# A Helical Minibinder for Acyl-CoA-Binding Protein

The target was an acyl-CoA-binding protein from Bacteroidota, or possibly one domain of it.

Target sequence: MELQELFEQAVAGTKTLTEKPDNETLLKLYSLYKQATEGDNAESGPSNPFDFVAKFKHEAWDKLKGTSREEAMEKYIALVNVLKGQ

Starting binder, 85 residues: SLEMVGKVLKIVRFTVRHVARVPGVSRRTKRRVGDLVTKILRLIKDYKKNAGDKDLQNVIMDQIITTLTQLGNVVKRVVERAKAQ

Co-folded model of the target and the binder:
Amino acid sequence: MELQELFEQAVAGTKTLTEKPDNETLLKLYSLYKQATEGDNAESGPSNPFDFVAKFKHEAWDKLKGTSREEAMEKYIALVNVLKGQ
Amino acid sequence: SLEMVGKVLKIVRFTVRHVARVPGVSRRTKRRVGDLVTKILRLIKDYKKNAGDKDLQNVIMDQIITTLTQLGNVVKRVVERAKAQ
């Protein structure tokens, strides 16, 4: 099965998790999804300096600069597989 | 994580400094900001105290993030009101 299809299955699989992941895991999923689908973060950050969750999301994605889309997909799939094994 | 705690502490400092500079903030609003800041600092202390209990630490971090969001909403309104004059 192709990497893109495995990635799409993993994304759908997050919607059926029986337990809510913790906040740091949710941030990892978000950042890997953005890196996989959009590549390196080119955004300047949230316009509202008091939207602290948006700031955490922006910083988490920014830390993945240089990670290939394929590597981000592989890491996303691996993380979802760990979460399903819970 | 301790990295996330450090980020939260930086945000709290930024927020307190910013609110202190805004003129005309009501006493009720200053009390609300202070209560939220105090709650966040207490939750951080509890987070560090429970380093051996990952499930409890996750619950405490959820509470920190929720409280931080409430703080951000209050401060956003303070800044927007000051701009509107």

All structures and binding effects described here were computed, and none was tested experimentally.

The target's site ran from a loop bearing Asn48, Pro49 and Phe50 into a helix bearing Phe52, Phe56, Glu59 and Lys63, with Asp22, Asn23 and Glu24 forming a polar flank. The binder faced it with helices 1 and 3. Each design was made from, and compared with, the best one so far, called the incumbent.

## 1. Q63K/K76Y

Q63K/K76Y on the binder sent predicted binding sharply up from the start. In helix 3, Lys76 had rested against the target's Asn48; Tyr76 kept that contact and also reached Phe50. Binder position 63 made no lasting contact before or after. Aromatic packing was the likelier explanation, although the swaps were not separated. Both were carried forward.

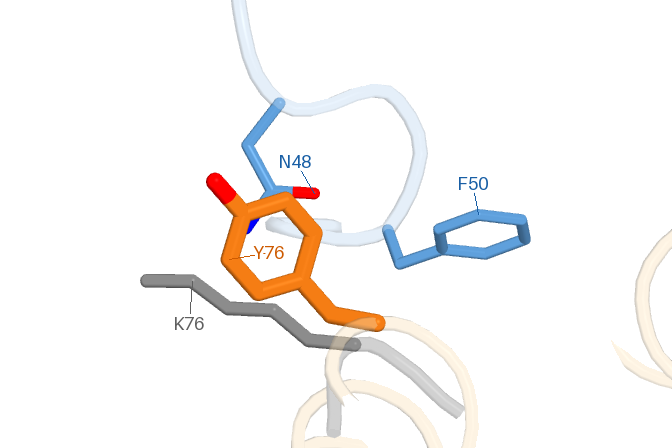
K76Y beside the target's Asn48 and Phe50, with the old side chain gray, the new one orange and target residues blue. The close-ups each come from a single predicted structure, whose polar contacts are dashed; some don't hold up in repeat predictions, and the text doesn't count them.

## 2. T15E/Y76F

The binder was modified through T15E/Y76F, and its predicted affinity fell steeply. Phe76 retained tyrosine's contacts with the target's Asn48 and Phe50. In helix 1, Thr15 had grazed the target's Phe50 and Phe52, whereas Glu15 lay against Phe50. Sheltering a carboxylate from water may have been costly, but the lost tyrosine hydroxyl could also have mattered.

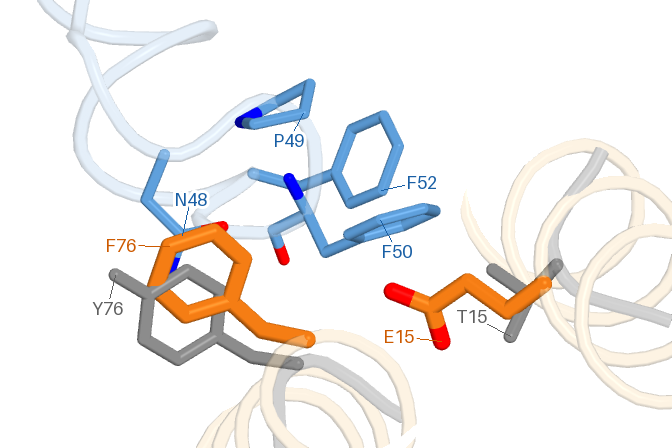
T15E/Y76F with the target's Asn48, Pro49, Phe50 and Phe52.

## 3. F14A

When the binder took on F14A, the result was an improvement in modeled binding. Phe14, in helix 1, had leaned on the target's Phe50, while Ala14 had no regular partner. Elsewhere, the binder's Lys7 gained a salt bridge to the target's Glu59. Removing bulk may have let the helix settle more comfortably. This design became the incumbent.

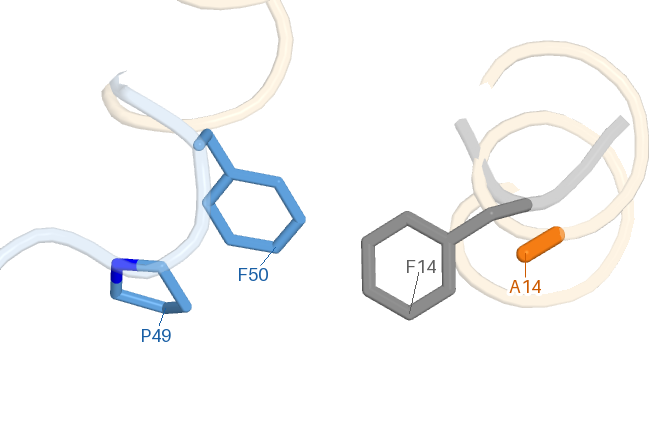
F14A near the target's Pro49 and Phe50.

## 4. S1Y/Y76P

According to the prediction, S1Y/Y76P made the binder much worse at holding the target. The N-terminal Ser1 had hydrogen-bonded to the target's Glu24, and Tyr76 had covered its Asn48 and Phe50. The variant could not be placed reliably. Proline, lacking a backbone amide hydrogen, may have disrupted helix 3, though neither swap was tried alone.

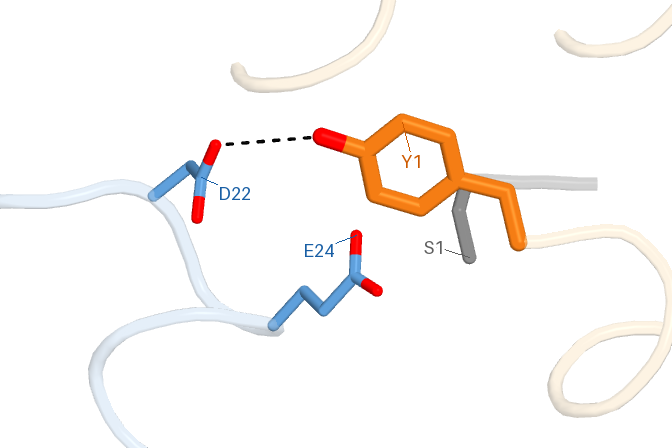
S1Y near the target's Asp22 and Glu24.

## 5. T15G

What T15G did to predicted binding was reduce it severely. Thr15 had only brushed the target's Phe52 in the incumbent, yet with glycine no dependable complex emerged. So light a contact hardly explained the loss; glycine's flexibility may have destabilized helix 1.

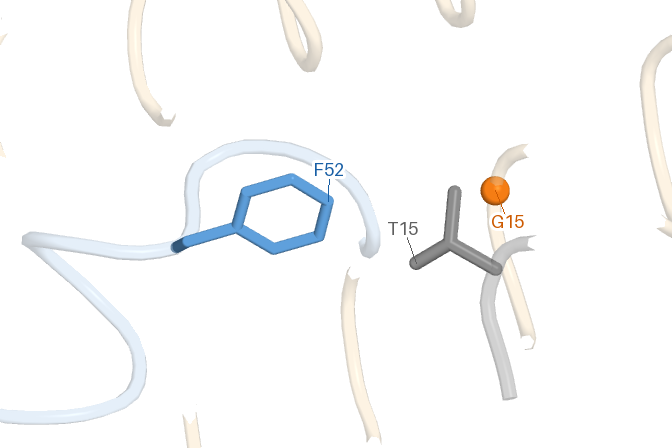
T15G beside the target's Phe52.

## 6. K63Q/V79L

Once K63Q/V79L was in the sequence, computed affinity was far lower. Leu79, late in helix 3, met the target's Phe50 as valine had, and binder position 63 still lacked a consistent partner. The contacts did not explain the drop, which could have reflected leucine's different shape, the lost positive charge or both.

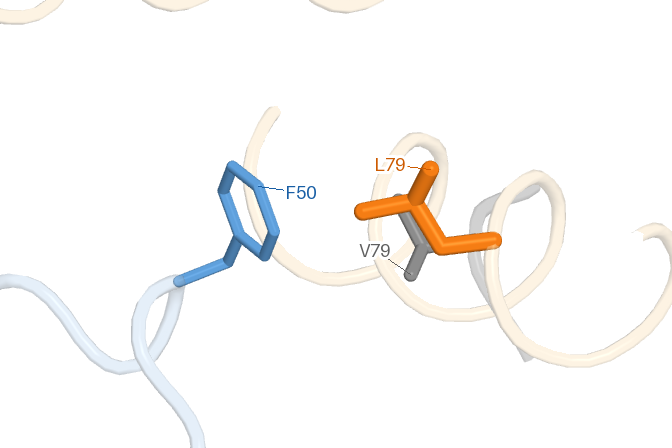
V79L beside the target's Phe50.

## 7. L68E/Y76W

L68E/Y76W on the binder brought predicted binding far below the incumbent's. Leu68, in helix 3, had nestled against the target's Phe52 and Phe56. Glu68 left Phe56, touched Phe52 and hydrogen-bonded to its backbone, but lay against the target's similarly charged Asp51. Trp76 added the target's Pro49 to tyrosine's contacts.

The binder also shifted: its Met4 moved from the target's Phe56 to Asn23 and Phe52, its Val8 reached Phe52, and its Lys7 lost the bridge to Glu59. Charge in a hydrophobic patch was a plausible cause, although tryptophan's share remained unknown.

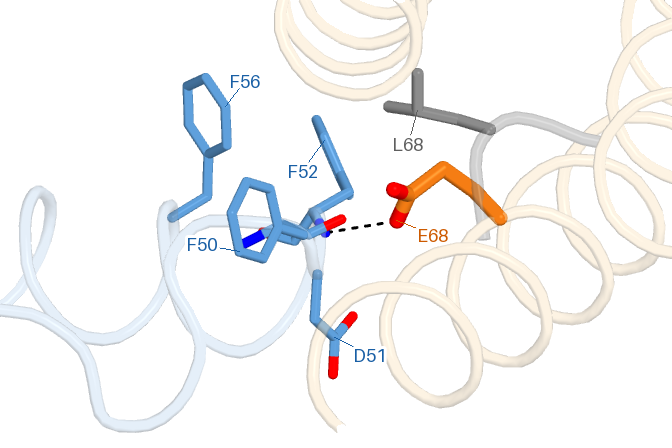
L68E among the target's Phe50, Asp51, Phe52 and Phe56.

## 8. N58I/T69N

Helix 3 was altered through N58I/T69N, and modeled affinity fell. Ile58 pressed on the target's Asp22, which Asn58 had only skimmed, while binder position 69 stayed in marginal contact with the target's Val53. The binder's Lys7 lost its salt bridge. A hydrocarbon is a poor partner for a carboxylate, and asparagine a weak helix former, so either swap could have contributed.

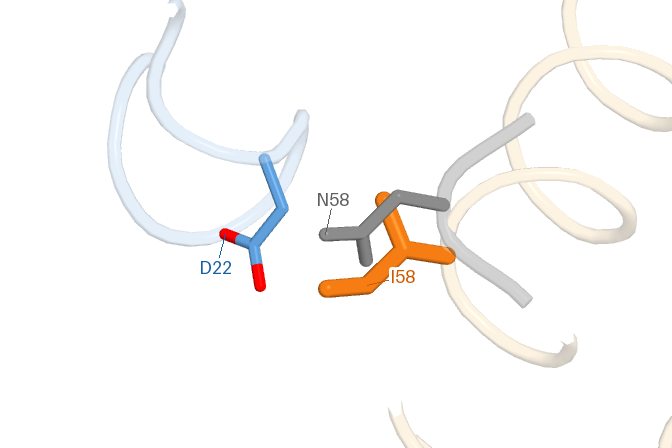
N58I beside the target's Asp22.

## 9. I65Y/G72D

Giving the binder I65Y/G72D resulted in a large loss of predicted binding. Both helix 3 residues had made glancing contacts with the target, Ile65 with Asn23, Val53 and Phe56, and Gly72 with Phe50 and Phe52. The variant's placement was uncertain. Both replacements were larger, and there may have been no room for one or both.

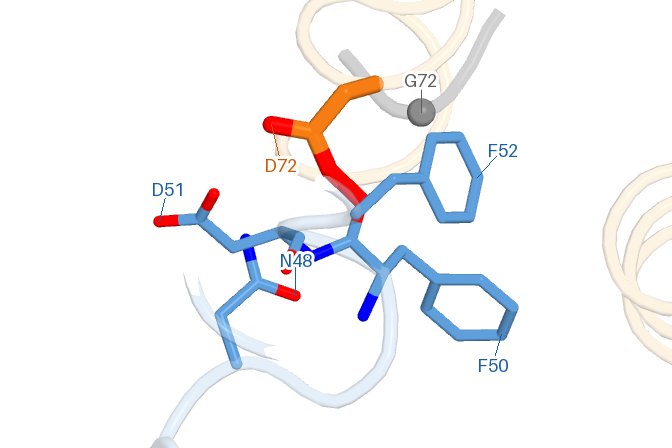
G72D with the target's Asn48, Phe50, Asp51 and Phe52.

## 10. L56K/V75G

By the prediction, L56K/V75G left the binder far less able to hold the target. In helix 3, Val75 had sat against the target's Phe50, which Gly75 scarcely reached; neither Leu56 nor Lys56 engaged the target steadily. The binder's Thr15 gained contact with Phe50, and its Lys7 lost the salt bridge. Thinner packing or a disturbed binder fold could have been responsible.

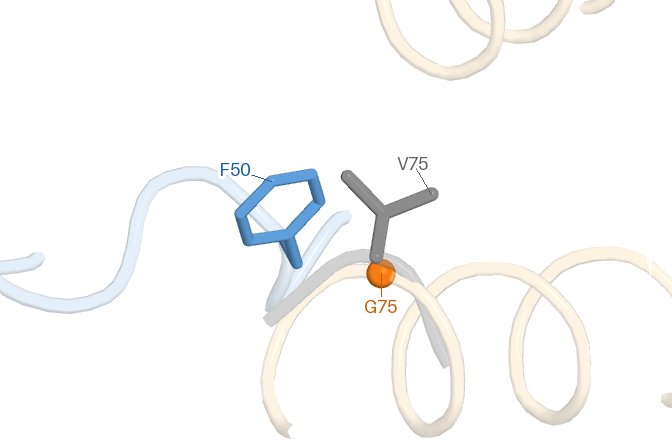
V75G beside the target's Phe50.

## 11. Y76H

What Y76H did to computed binding was essentially nothing. His76 preserved the packing against the target's Asn48 and Phe50 and added a hydrogen bond to Asn48, while the binder's Lys7 lost its bridge. A smaller aromatic ring apparently served about as well, but the incumbent kept tyrosine.

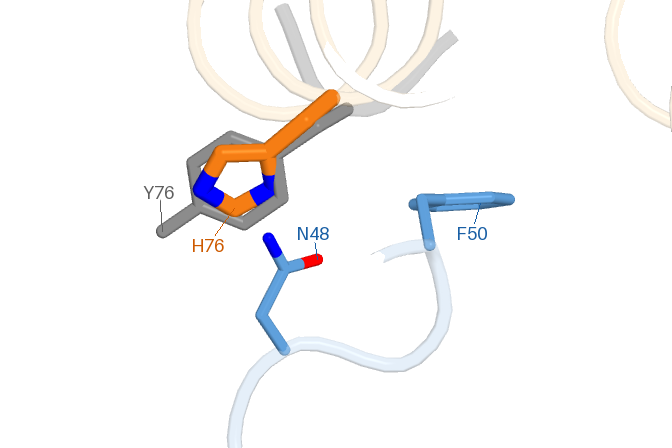
Y76H with the target's Asn48 and Phe50.

## 12. L68W

With L68W in the sequence, expected affinity was much lower. Leucine had fitted against the target's Phe52 and Phe56, whereas tryptophan yielded no trustworthy bound arrangement. Hydrophobic character alone seemed insufficient, perhaps because the rigid indole was too large for the space.

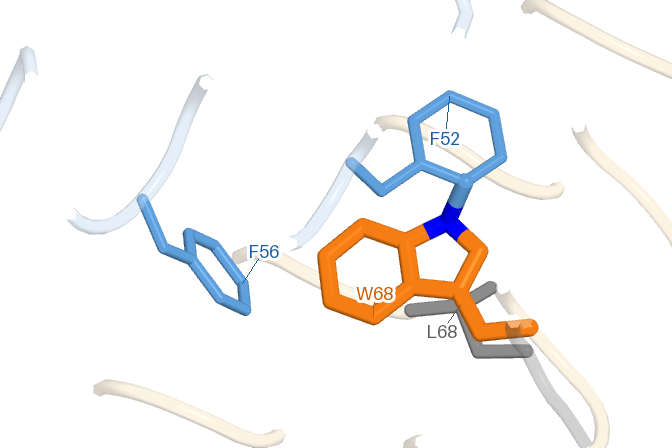
L68W beside the target's Phe52 and Phe56.

## 13. L68Y

L68Y on the binder drove predicted binding far down. Leucine's contacts with the target's Phe52 and Phe56 again gave way to an ill-defined complex. Together with tryptophan, tyrosine suggested that this position needed a compact aliphatic side chain, even though its partners were aromatic.

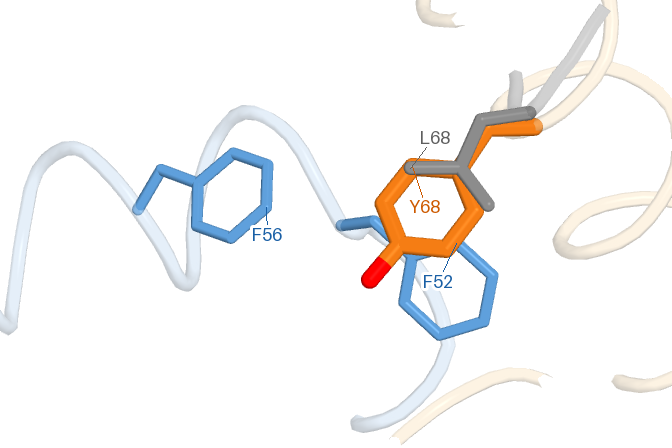
L68Y beside the target's Phe52 and Phe56.

## 14. G72E

The binder was changed through G72E, and its computed affinity dropped sharply. Gly72 had lain just within reach of the target's Phe50 and Phe52; with glutamate, no convincing fit was found. Glycine probably allowed helix 3 to approach closely, whereas an acidic side chain could crowd the rings and repel the target's Asp51. The same reading suited the earlier design containing G72D.

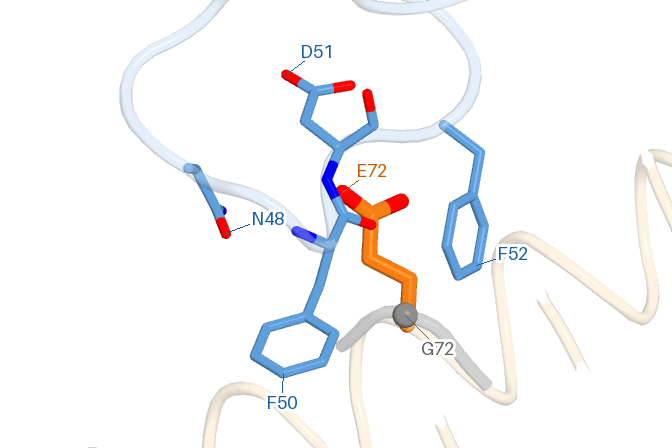
G72E with the target's Asn48, Phe50, Asp51 and Phe52.

## 15. Y76L

When the binder took on Y76L, the result was a loss of modeled binding. Leu76 still touched the target's Asn48 and Phe50, and the binder's Asn58 gained contact with the target's Asp22, so no missing partner explained it. Since histidine had been tolerated, a flat ring probably matched this loop better than a branched chain.

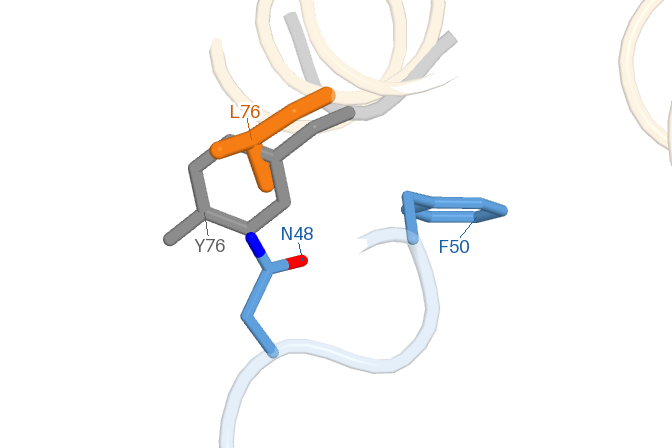
Y76L with the target's Asn48 and Phe50.

## 16. I11K

According to the prediction, I11K made the binder about as good at holding the target as before. Lys11, in helix 1, kept isoleucine's contacts with the target's Phe52 and Phe56, presumably through its methylene chain. It formed a salt bridge to the target's Glu59, but the binder's Lys7 lost its own, and the new charge approached the target's Lys55. Gains and costs seemed to cancel, and the swap was not kept.

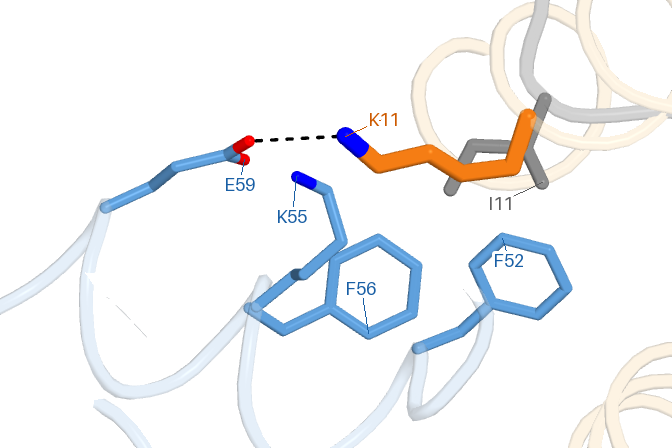
I11K among the target's Phe52, Lys55, Phe56 and Glu59.

## 17. I11A/A14F

What I11A/A14F did to predicted binding was improve it, and this design became the incumbent. Ala11 kept contact with the target's Phe52 but gave up Phe56. Where Ala14 had lacked a partner, Phe14 spanned the target's Pro49, Phe50 and Phe52. The binder's Thr15 also settled against Phe52, while its Lys7 lost the bridge.

This sequence differed from design 1 only by I11A, and there Phe14 had packed against Phe50 alone. Ile11 and Phe14, a helical turn apart, may have been too bulky together, which would explain why trimming either helped.

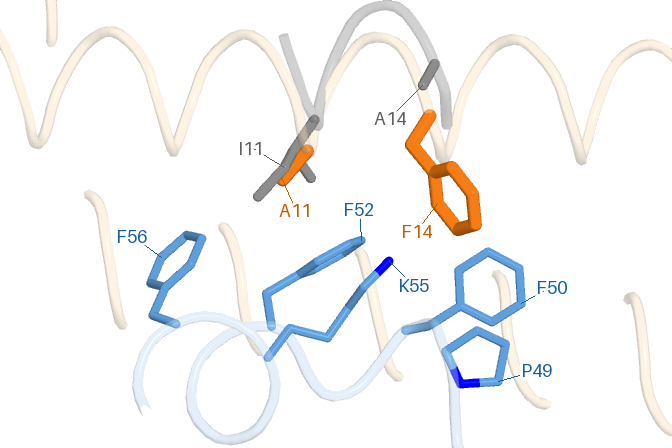
I11A/A14F with the target's Pro49, Phe50, Phe52, Lys55 and Phe56.

## 18. K7Y/L68K

Once K7Y/L68K was in place, modeled affinity was far lower. Lys7 had lain along the target's Phe56, near its Lys63, and Leu68 had met its Phe52 and Phe56. The new complex was too uncertain for contacts to be read. Charge at the sensitive binder position 68 was the stronger suspect, although K7Y was never tried alone.

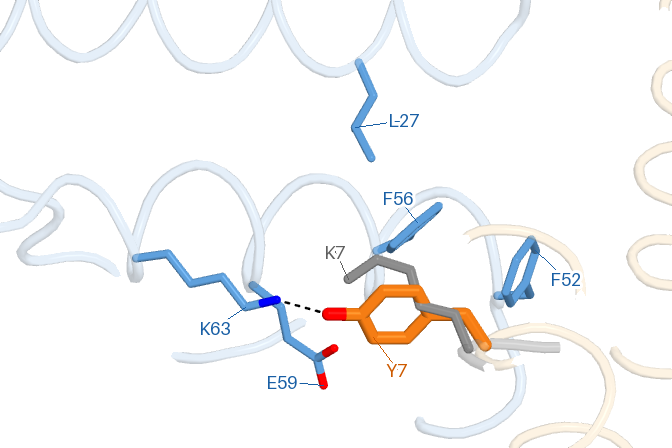
K7Y with the target's Leu27, Phe52, Phe56, Glu59 and Lys63.

## 19. H18F/V75G

H18F/V75G on the binder left predicted binding roughly flat, and the incumbent stood. Phe18, in helix 1, met the target's Phe50 as histidine had, while Gly75 retained little of valine's contact with that ring. The binder's Thr15 and Tyr76 lost their packing against the target's Phe52 and Phe50, respectively. Either Phe18 offset these losses, or V75G cost little and L56K had weighed heavily in design 10.

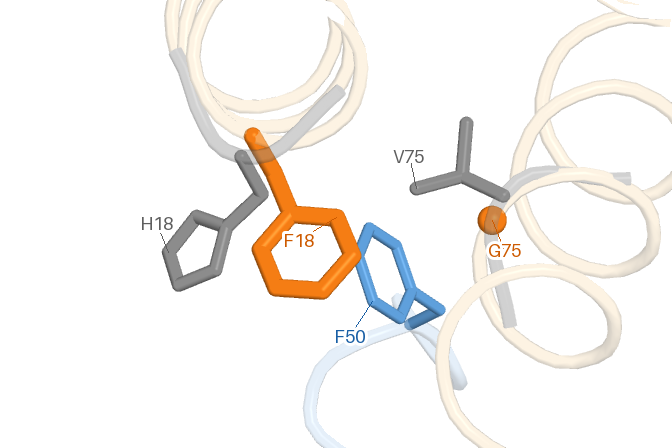
H18F/V75G around the target's Phe50.

## What the target wants from a binder

The best design overall was design 17, which carried I11A/Q63K/K76Y relative to the start. It had a confidently modeled interface and was predicted to bind far better than the starting binder.

Final sequence: SLEMVGKVLKAVRFTVRHVARVPGVSRRTKRRVGDLVTKILRLIKDYKKNAGDKDLQNVIMDKIITTLTQLGNVVYRVVERAKAQ

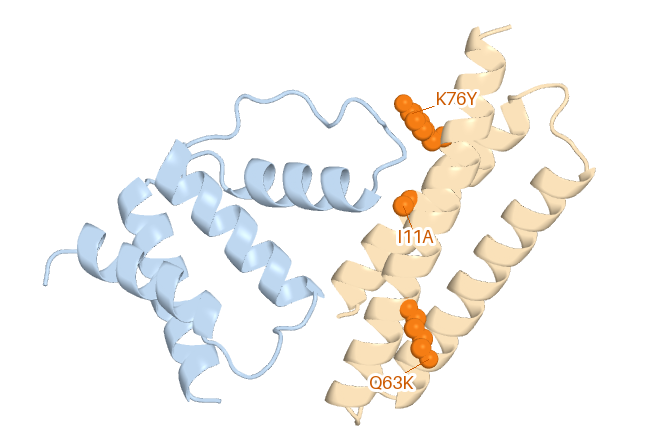
The final complex, with the target pale blue, the binder pale orange and side chains that differ from the start as orange spheres.

The predictions favored a close, largely nonpolar fit around the target's Phe50, Phe52 and Phe56. The binder's Phe14, Thr15, His18, Val75, Tyr76 and Val79 surrounded Phe50; its Ala11, Phe14, Thr15 and Leu68 met Phe52; and its Met4, Lys7 and Leu68 covered Phe56. At the polar rim, the binder's Ser1 and Asp62 hydrogen-bonded to the target's Glu24 and Asn23, respectively, and its Glu3 formed a salt bridge with the target's Lys63. A bridge to the target's Glu59 appeared dispensable.

On the binder, the clearest predicted preferences were leucine at 68, glycine at 72, threonine over glycine at 15, a ring such as tyrosine or histidine at 76, and a small residue at 11 when phenylalanine occupied 14. The predictions argued against large aromatics at 68 and an acidic side chain at 72. Less certainly, because the swaps came in pairs, they disfavored charge at 15 or 68 and proline at 76. Side-chain size and shape seemed a better guide than added contacts alone.